The starting design is a nanobody (VHH) directed at SkfE, the SkfA peptide export ATP-binding protein from Corynebacterium. Its structures and all effects on binding are a model's informed guesses, computed and never measured.

Target sequence: MRPKFKENVTLNVNCTYGHGEPLGSLRYQFHPGTMYALTGPNGSGKSTLLATIAGELAPLDGEVLYDATPTSTGTTGVSLIAESVFFPDLTVGEHLDLLKLRRENIVEPWALSNILNAPLWALSSGQRQRAYLGMQLGAHAEVLLIDEPERHLDSDWTDFLIEHLRYLGEQGVCVLVATHSPRVMEGCDEVLRLGEE

Starting design: EVQLVESGGGVVQPGGSLRLSCAASGFIFRRYVLYWYRQAAGIERELIASISWINMTEYVDSVKGRFTISRDNSENTMYLQMNSLRAEDTGLYYCTAVGAFPNPGFEERPEYWGQGTLVTVSS

In silico complex, binder last:
């Protein structure tokens, strides 16, 4: 039996975000199964907005609701891809075991077999990025938030990432990607340009 | 409906060459990792070659340097070029396709198999 995501449940953002000082405001309704790019100049607060939507940072004003529930409750289906869940001294394989992830679903698709026994600190930035994405993109999430996931990836791996995100959208996931990459933006259904009034 | 159809098998002398094809339909071909397996009579199937989404290839030692796997995403077809064939290469050759992306929740990847094409290497 395949998991099914709620149809027609929306992520409703109506907030001012920042760290004491406002970086921006957003009023927007995000729909399931749709892939959105969040773009804008450095300092427009893309990362701060994602953290606010995830409920990890309180909005300066307004609220963020998923299925009419504030995301700050921590019980919503909203997930932010984060490096903070990883330990530099553990190997890729140890992370897979610790997180109870099925190796056959992750190792081959993300080309991790030759680095399974390497600790994260010993990896190149591209290897580390592939490991982070492989461990997190298949998680149970109704809304998936990602900050510059193409960072450190070459064009082939960026295309693989885009195709994976589109697949998640086809499965009903609402995907928000903070990005500067024209190629990632072209892969999205909608582009929101932060810092435009 | 998903289909994988192998072709190109036949009878060939030792040292000869064959090219196998695997034509796919019913799924988004570019999203799959592709494999060739072979099965000699009375023996378990053996993985012999794989090709990923980004054309990364791997081979079992016994065919390395003699066989070449490739894919053409525009034609939804995978190939196995077999050179310097030996009697031990005789068997039923299967193609498989496994989704590059697990279902949400890290569940199993979709997996499909063809029916096989027979390769016989004999003098």
């Amino acid at each position: 039996m395949r998991p099914k995501f709620k149809e027609n449940v929306t992520l409703n953002v109506n907030c001012t975000y920042g760290h004491g000082e406002p970086l921006g405001s957003l009023r927007y309704q995000f729909h399931p199964g749709t892939m959105y790019a969040l773009t804008g100049p450095n300092g427009s607060g893309k990362s701060t907005l994602l953290a606010t939507i995830a409920g990890e940072l309180a909005p300066l004003d307004g609220e963020v609701l998923y299925d009419a529930t504030p995301t700050s409750t921590g019980t919503t289906g909203v997930s932010l891809i984060a490096e903070s869940v990883f330990f530099p001294d553990l190997t890729v394989g140890e992370h897979l075991d610790l997180l109870k992830l099925r190796r056959e679903n992750i190792v081959e698709p993300w080309a991790l077999s030759n680095i399974l026994n390497a600790p994260l600190w010993a990896l190149s930035s591209g290897q580390r990025q592939r490991a982070y994405l492989g461990m997190q993109l298949g998680a149970h999430a109704e809304v998936l938030l990602i900050d510059e996931p193409e960072r450190h990836l070459d064009s082939d791996w960026t295309d693989f990432l885009i195709e994976h995100l589109r697949y998640l959208g086809e499965q009903g996931v609402c995907v928000l990607v903070a990005t500067h990459s024209p190629r990632v933006m072209e892969g999205c259904d909608e582009v929101l340009r932060l810092g435009e009034e | 409906e998903v289909q994988l159809v192998e072709s190109g098998g036949g009878v060939v002398q030792p040292g000869g060459s064959l090219r196998l094809s695997c034509a796919a339909s019913g799924f988004i071909f570019r999203r799959y990792v592709l494999y060739w397996y072979r099965q000699a009579a009375g023996i378990e199937r053996e993985l012999i070659a794989s090709i990923s989404w980004i054309n990364m290839t791997e081979y079992v030692d016994s065919v390395k340097g003699r066989f070449t796997i490739s894919r053409d995403n525009s034609e939804n077809t995978m190939y196995l070029q077999m050179n310097s064939l030996r009697a031990e290469d005789t068997g039923l050759y299967y193609c498989t396709a496994v989704g590059a992306f697990p279902n949400p929740g890290f569940e199993e990847r979709p997996e499909y198999w063809g029916q096989g094409t027979l390769v016989t290497v004999s003098s």

Residues are numbered sequentially along each chain, without an antibody numbering scheme. The binder lies across two helical stretches of the target. On one, binder W53, I54 and F101 cover the surface from target D156 to Y167, while binder R30 and R31 pair with nearby glutamates. On the other, binder Y35 and R109 meet target E108. Binder F106, in CDR3, settles among target L101, I106 and M135. This design is the first running best.

## Candidate 1: W53N

Predicted binding with W53N holds. In CDR2, the tryptophan rests against target D159 and F160, and the smaller asparagine reaches only F160. Binder I54 moves its contact from target D156 to F160, which may offset some of the lost surface. The large ring appears dispensable, but with no gain the running best stays as it is.

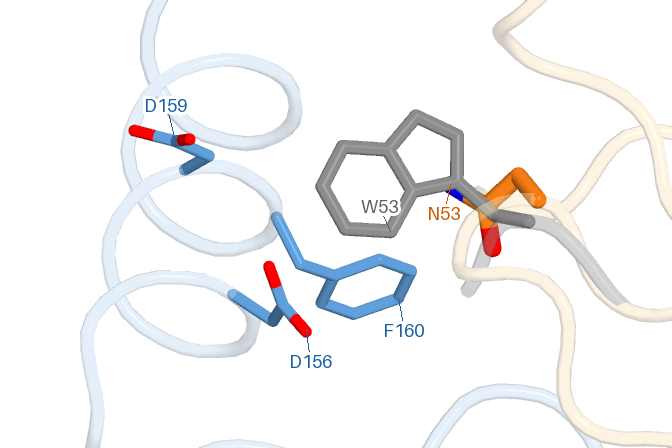
W53N beside target D156, D159 and F160, with the old side chain gray, the new one orange and target residues blue. Each close-up shows one of several predicted models, with close polar atoms joined by dashes; the text goes by what most predictions agree on, which may be fewer bonds.

## Candidate 2: R109Y

After R109Y, the binder is expected to lose affinity relative to the running best. This CDR3 arginine forms a salt bridge with target E108, hydrogen-bonds to the backbone of target E104 and lies along target N105 and P109. With tyrosine, the model cannot place the binder reliably. A rigid, neutral ring probably cannot replace a flexible cation beside an acidic helix, and R109 stays.

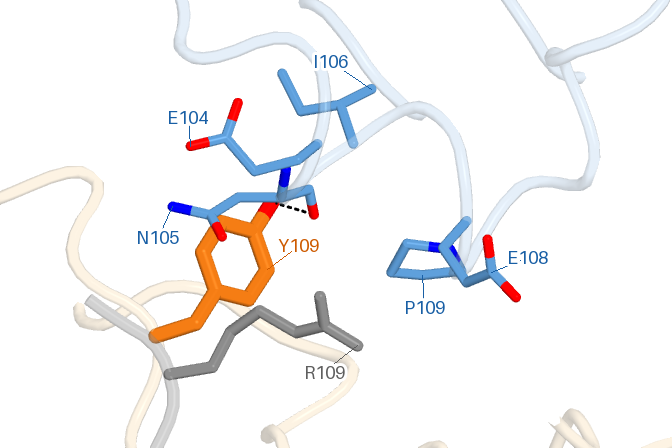
R109Y with target E104, N105, E108 and P109.

## Candidate 3: R109Q

R109Q seems to diminish predicted affinity sharply. Glutamine is flexible and can donate hydrogen bonds, yet no dependable binding arrangement emerges. Like tyrosine, it lacks the charged tip that pairs with target E108, which suggests that arginine's charge and reach matter more than polarity alone. The substitution is dropped.

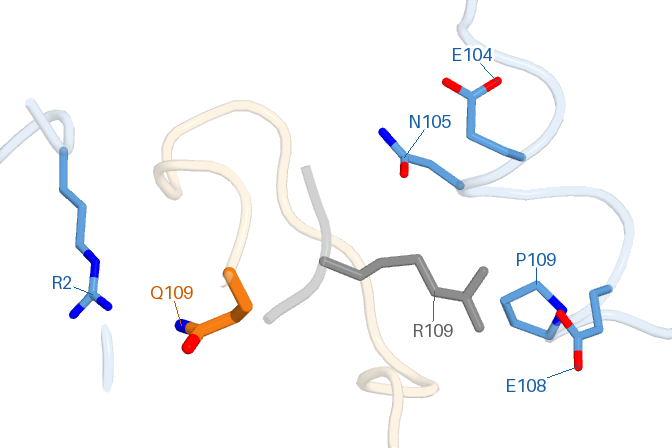
R109Q, laid onto the earlier design's pose, with target E104, N105, E108 and P109.

## Candidate 4: R31Y

If R31Y is engineered into this binder, the target is predicted to find it an essentially unchanged partner. The CDR1 arginine makes salt bridges to target E163 and E170 and leans on target Y167, whereas tyrosine sits against target F160 and E163. Binder R30 also loses its salt bridge, but binder W53 picks up target W157 and a hydrogen bond to the backbone of target P109. These gains and losses may cancel, and the running best keeps R31.

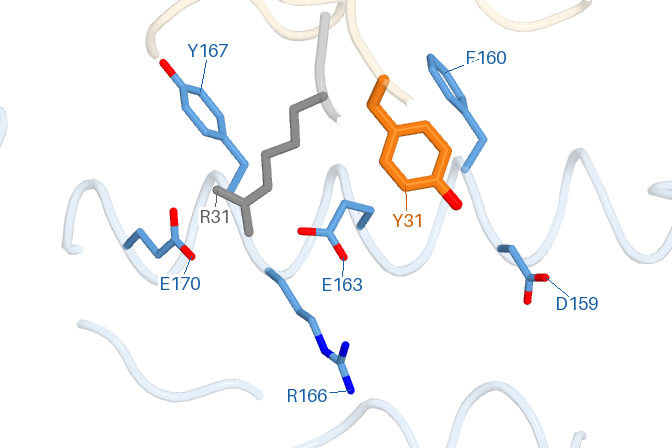
R31Y with target F160, E163, Y167 and E170.

## Candidate 5: Y35L

Checked in silico, Y35L looks like a downgrade. The binder's tyrosine hydrogen-bonds to target E108, and leucine has no polar group to offer a carboxylate. The variant's placement is uncertain, so the missing bond is only a likely explanation. Y35 is retained.

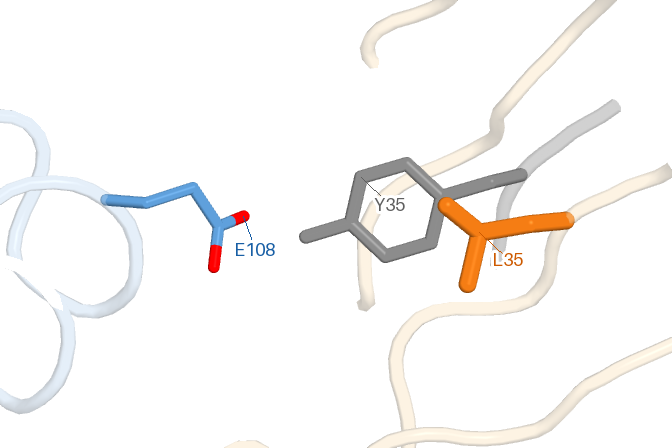
Y35L with target E108.

## Candidate 6: F106T

Computed binding of this binder to the target, given F106T, rises. The phenylalanine nestles against target L101, I106, M135 and A139, with backbone hydrogen bonds to target N105 and G138. Threonine makes no lasting contact, and the binder shifts. Binder W53 and P102 gain hydrogen bonds to target P109 and Y167 respectively, while binder N103 loses its bond to Y167.

Giving up hydrophobic contact usually costs something, so the local change does not explain the result. Perhaps the bulky ring holds the rest of the binder in a less favorable position. F106T enters the running best.

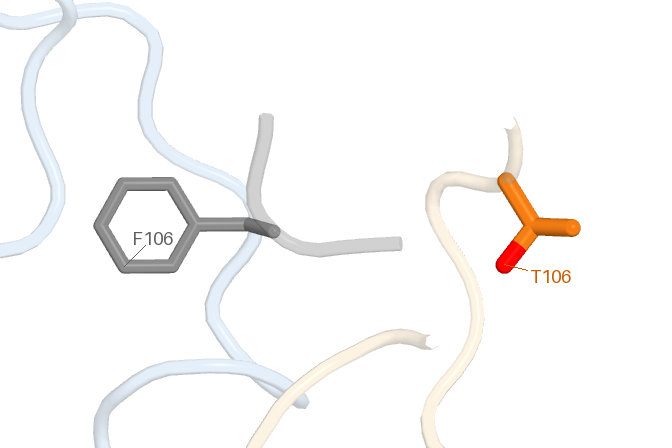
F106T, with the old binder laid onto the new pose and no target residue near enough to draw.

## Candidate 7: V33L

Modelled binding with V33L holds steady. Valine in CDR1 only grazes target E108, and the longer leucine makes fuller contact with it. Extra hydrocarbon against a charged side chain apparently adds little in this setting, so the running best is unchanged.

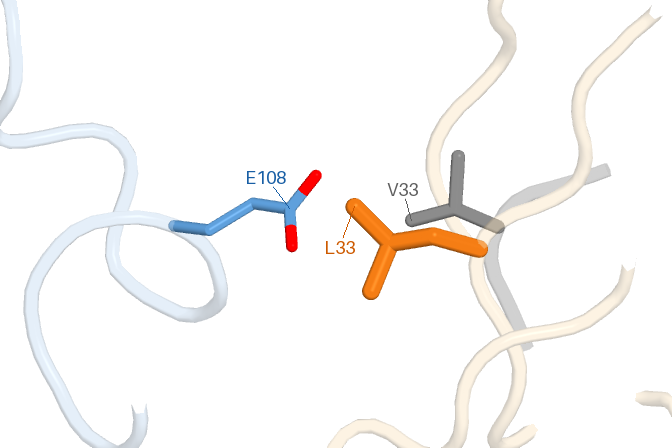
V33L with target E108.

## Candidate 8: V33R

After V33R, the binder shows a predicted gain in affinity over the running best. Arginine spans the gap that valine leaves, lying against target E108 and forming a salt bridge with it. Since leucine also reaches that residue without benefit, charge is the probable advantage in this design. V33R is carried forward alongside F106T.

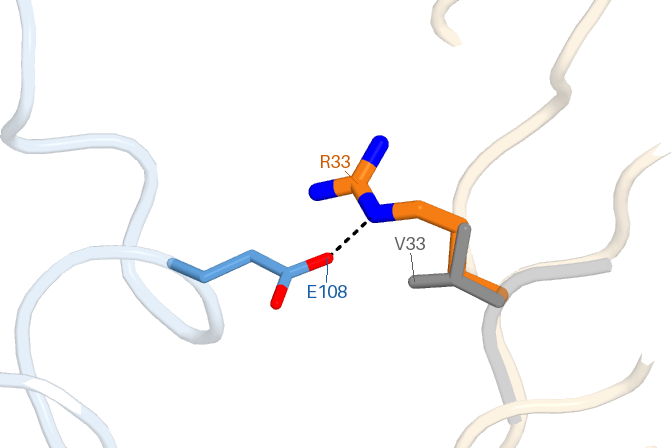
V33R with target E108.

## Candidate 9: E107G

E107G seems to diminish computed affinity greatly. The CDR3 glutamate forms a salt bridge with target R102 and hydrogen-bonds to the backbone of target M1. Glycine keeps only the backbone hydrogen bond to target N105. Binder P104 gains contact with target Y167 and Q171, but this apparently cannot make up for the lost charge pair and a possibly looser loop. The running best keeps its glutamate.

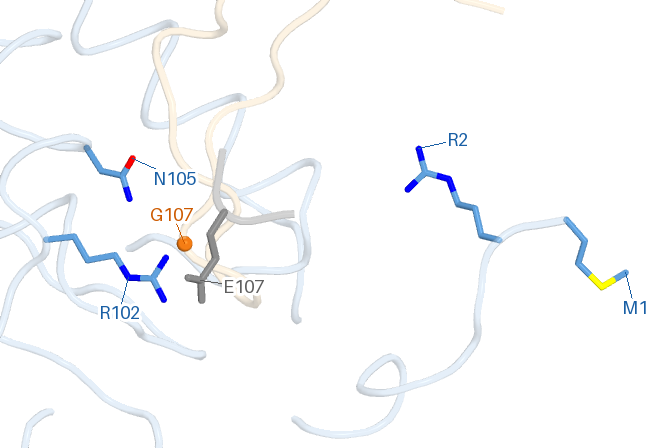
E107G with target M1, R2, R102 and N105.

## Candidate 10: G99L

If G99L is built into this binder, the target is expected to find it a far looser partner. This CDR3 glycine has no consistent contact with the target, so lost contacts do not explain why the leucine variant fails to settle into a credible pose. Glycine fits tight spaces and unusual backbone angles, and the loop may need it to keep its shape. G99 stays.

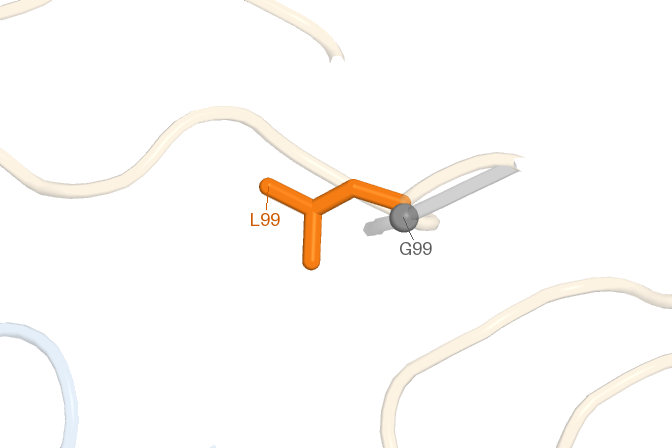
G99L, laid onto the earlier design's pose, with no target residue near enough to draw.

## Candidate 11: R31H

Checked in silico, R31H looks like a severe downgrade. Histidine is shorter than arginine and mostly uncharged at neutral pH, so it is unlikely to sustain the salt bridges to target E163 and E170. The model finds no trustworthy placement, and so no sign of the compensating contacts seen with tyrosine in the starting design. R31 is retained.

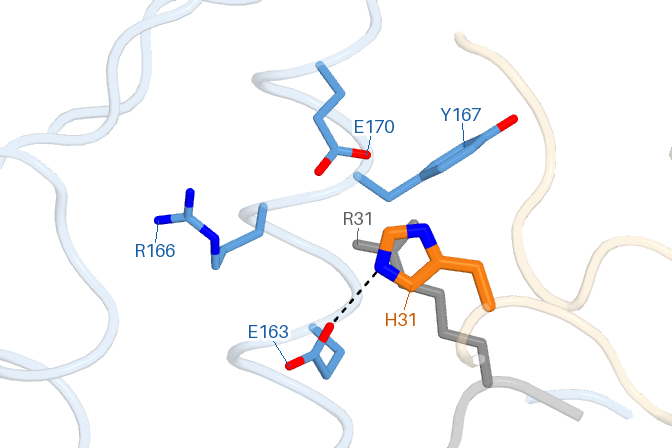
R31H with target E163, R166, Y167 and E170.

## Candidate 12: P102F

Predicted binding to the target, given P102F, drops steeply. The phenylalanine preserves this CDR3 position's backbone hydrogen bond to target Y167 and adds contact with target N105 and G138. However, the binder shifts, and binder E107 loses its salt bridge to target R102. Proline may brace the loop in a way that outweighs the added surface, and it stays.

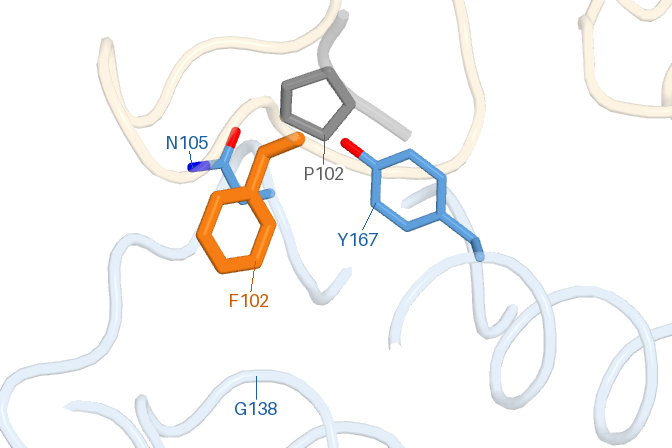
P102F with target N105, G138 and Y167.

## Candidate 13: R30K

Binding with R30K is predicted to hold. Lysine in CDR1 lies against target E163 and forms a salt bridge with it, just as arginine does. Either long, positive side chain seems adequate here, and the running best keeps R30.

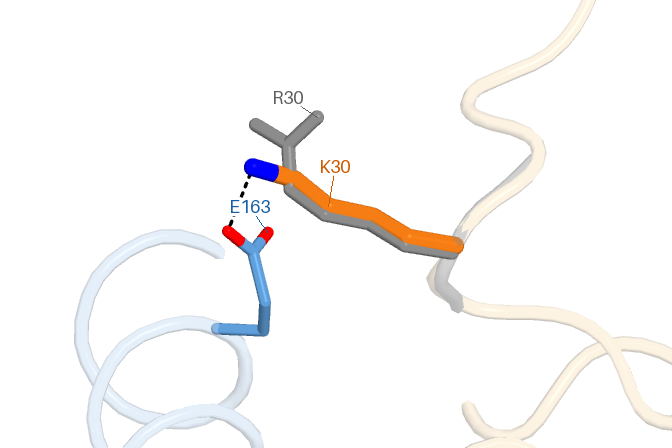
R30K with target E163.

## Candidate 14: W53P, M56I, G105R and E107G

After W53P, M56I, G105R and E107G together, the binder is expected to gain affinity over the running best. In CDR2, P53 keeps the tryptophan's contact with target F160 but gives up target E108 and P109. Binder I56 meets target W157, where methionine has no stable partner. In CDR3, G105 merely brushes target M1, whereas R105 lies against target F5 and hydrogen-bonds to the backbone of target Q171. Binder I54, N103 and P104 gain contacts with target F160, Q171 and L168 respectively.

E107G again removes the salt bridge to target R102. It is very costly alone, so its companions presumably compensate or change what the loop needs. No single substitution can take the credit, and all four enter the running best.

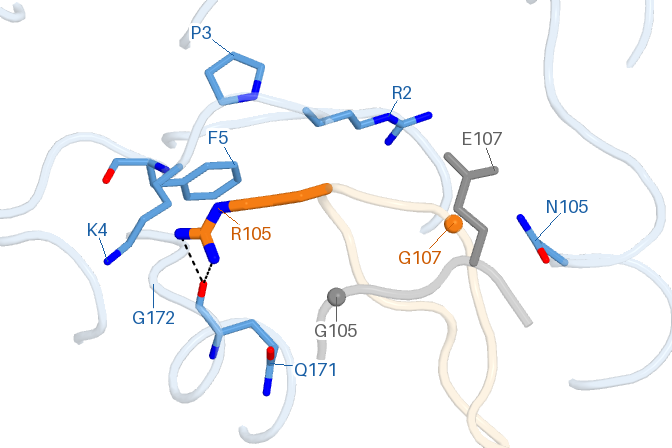
E107G and G105R with target residues including F5, N105 and Q171.

## Candidate 15: R31Y

In the current running best, R31Y seems to diminish predicted affinity drastically. The arginine still pairs with target E163 and E170, and with tyrosine the binder has no convincing pose. The same substitution is neutral in the starting design, where binder W53 makes new contacts. That tryptophan is now gone, which may remove the fallback, although other positions have changed too. R31 stays.

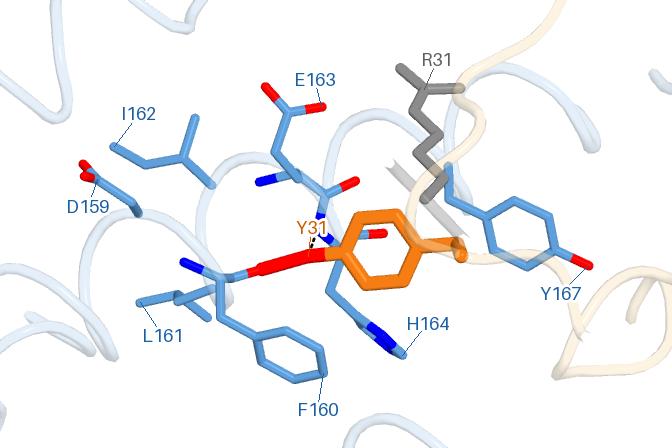
R31Y with target F160, E163, H164 and Y167.

## Candidate 16: R33L

If R33L is engineered into this binder, the target is predicted to find it a tighter partner. Leucine gives up the salt bridge to target E108 but still touches that residue and also reaches target P109. Binder Y35 now rests against target E108, while binder R109 loses its own salt bridge there and gains contact with target N105.

In the earlier background, leucine only matches valine and does not reach target P109. One reading is that replacing binder W53 has freed that nonpolar surface for it. R33L is carried forward.

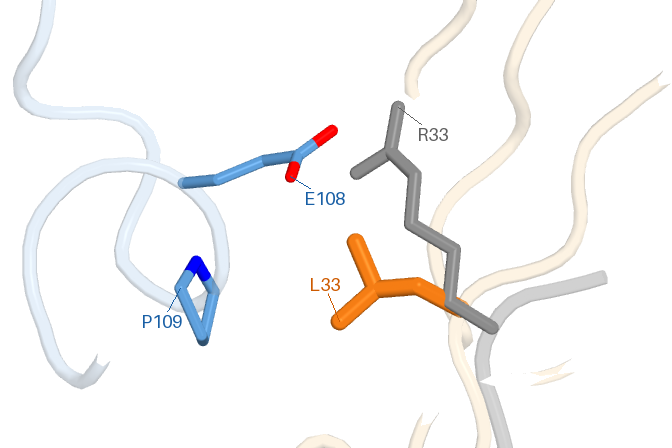
R33L with target E108 and P109.

## Candidate 17: R30K, R31L, S50Y and E58R

Checked in silico, the combination of R30K, R31L, S50Y and E58R looks like a downgrade. Binder K30 keeps the salt bridge to target E163. Binder L31 only touches that glutamate, losing the arginine's salt bridges and its contact with target Y167. In CDR2, Y50 presses on target E108, which serine scarcely reaches, and R58 hydrogen-bonds to target N114, where glutamate has no regular contact. The other results at position 31 make R31L the likeliest cause, but this candidate does not isolate it. None of the four is kept.

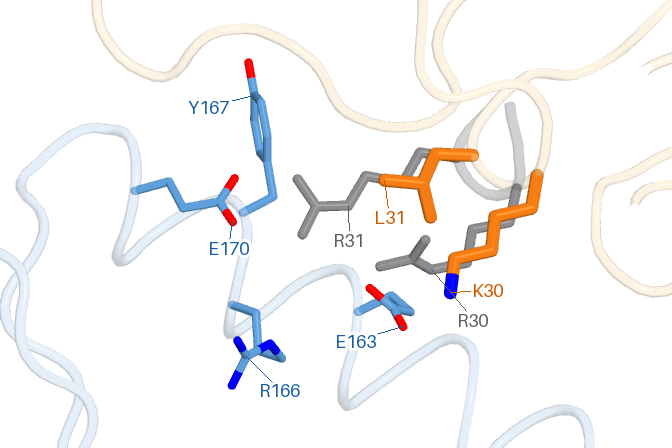
R31L and R30K with target E163, R166, Y167 and E170.

## The overall best and what the target favors

Candidate 16 is the overall best, with predicted binding far better than that of the starting design. Relative to the start, it carries V33L, W53P, M56I, G105R, F106T and E107G.

Final design: EVQLVESGGGVVQPGGSLRLSCAASGFIFRRYLLYWYRQAAGIERELIASISPINITEYVDSVKGRFTISRDNSENTMYLQMNSLRAEDTGLYYCTAVGAFPNPRTGERPEYWGQGTLVTVSS

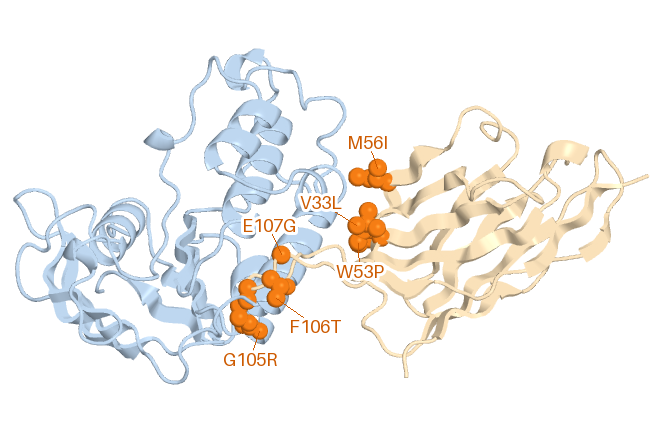
The final complex, with the target pale blue, the binder pale orange and side chains that differ from the start as orange spheres.

The predictions favor nonpolar cover for the target helix bearing W157, F160 and Y167, supplied by binder P53, I54, I56, A100 and F101. Beside it, target E163 and E170 call for positive charge: arginine or lysine at binder position 30, and arginine at 31. Along target E104 to P109, they favor binder Y35 and R109, both able to donate hydrogen bonds. Binder position 33 depends on its surroundings, with arginine preferred in the earlier background and leucine where it can reach target P109.

In CDR3, the favored design has threonine in place of phenylalanine at 106, with binder P104 and R105 reaching target F5 and Q171. The predictions argue against bulky replacements for binder G99 and P102, neutral residues at 31 or 109, leucine at 35, and removing binder E107 without accompanying changes.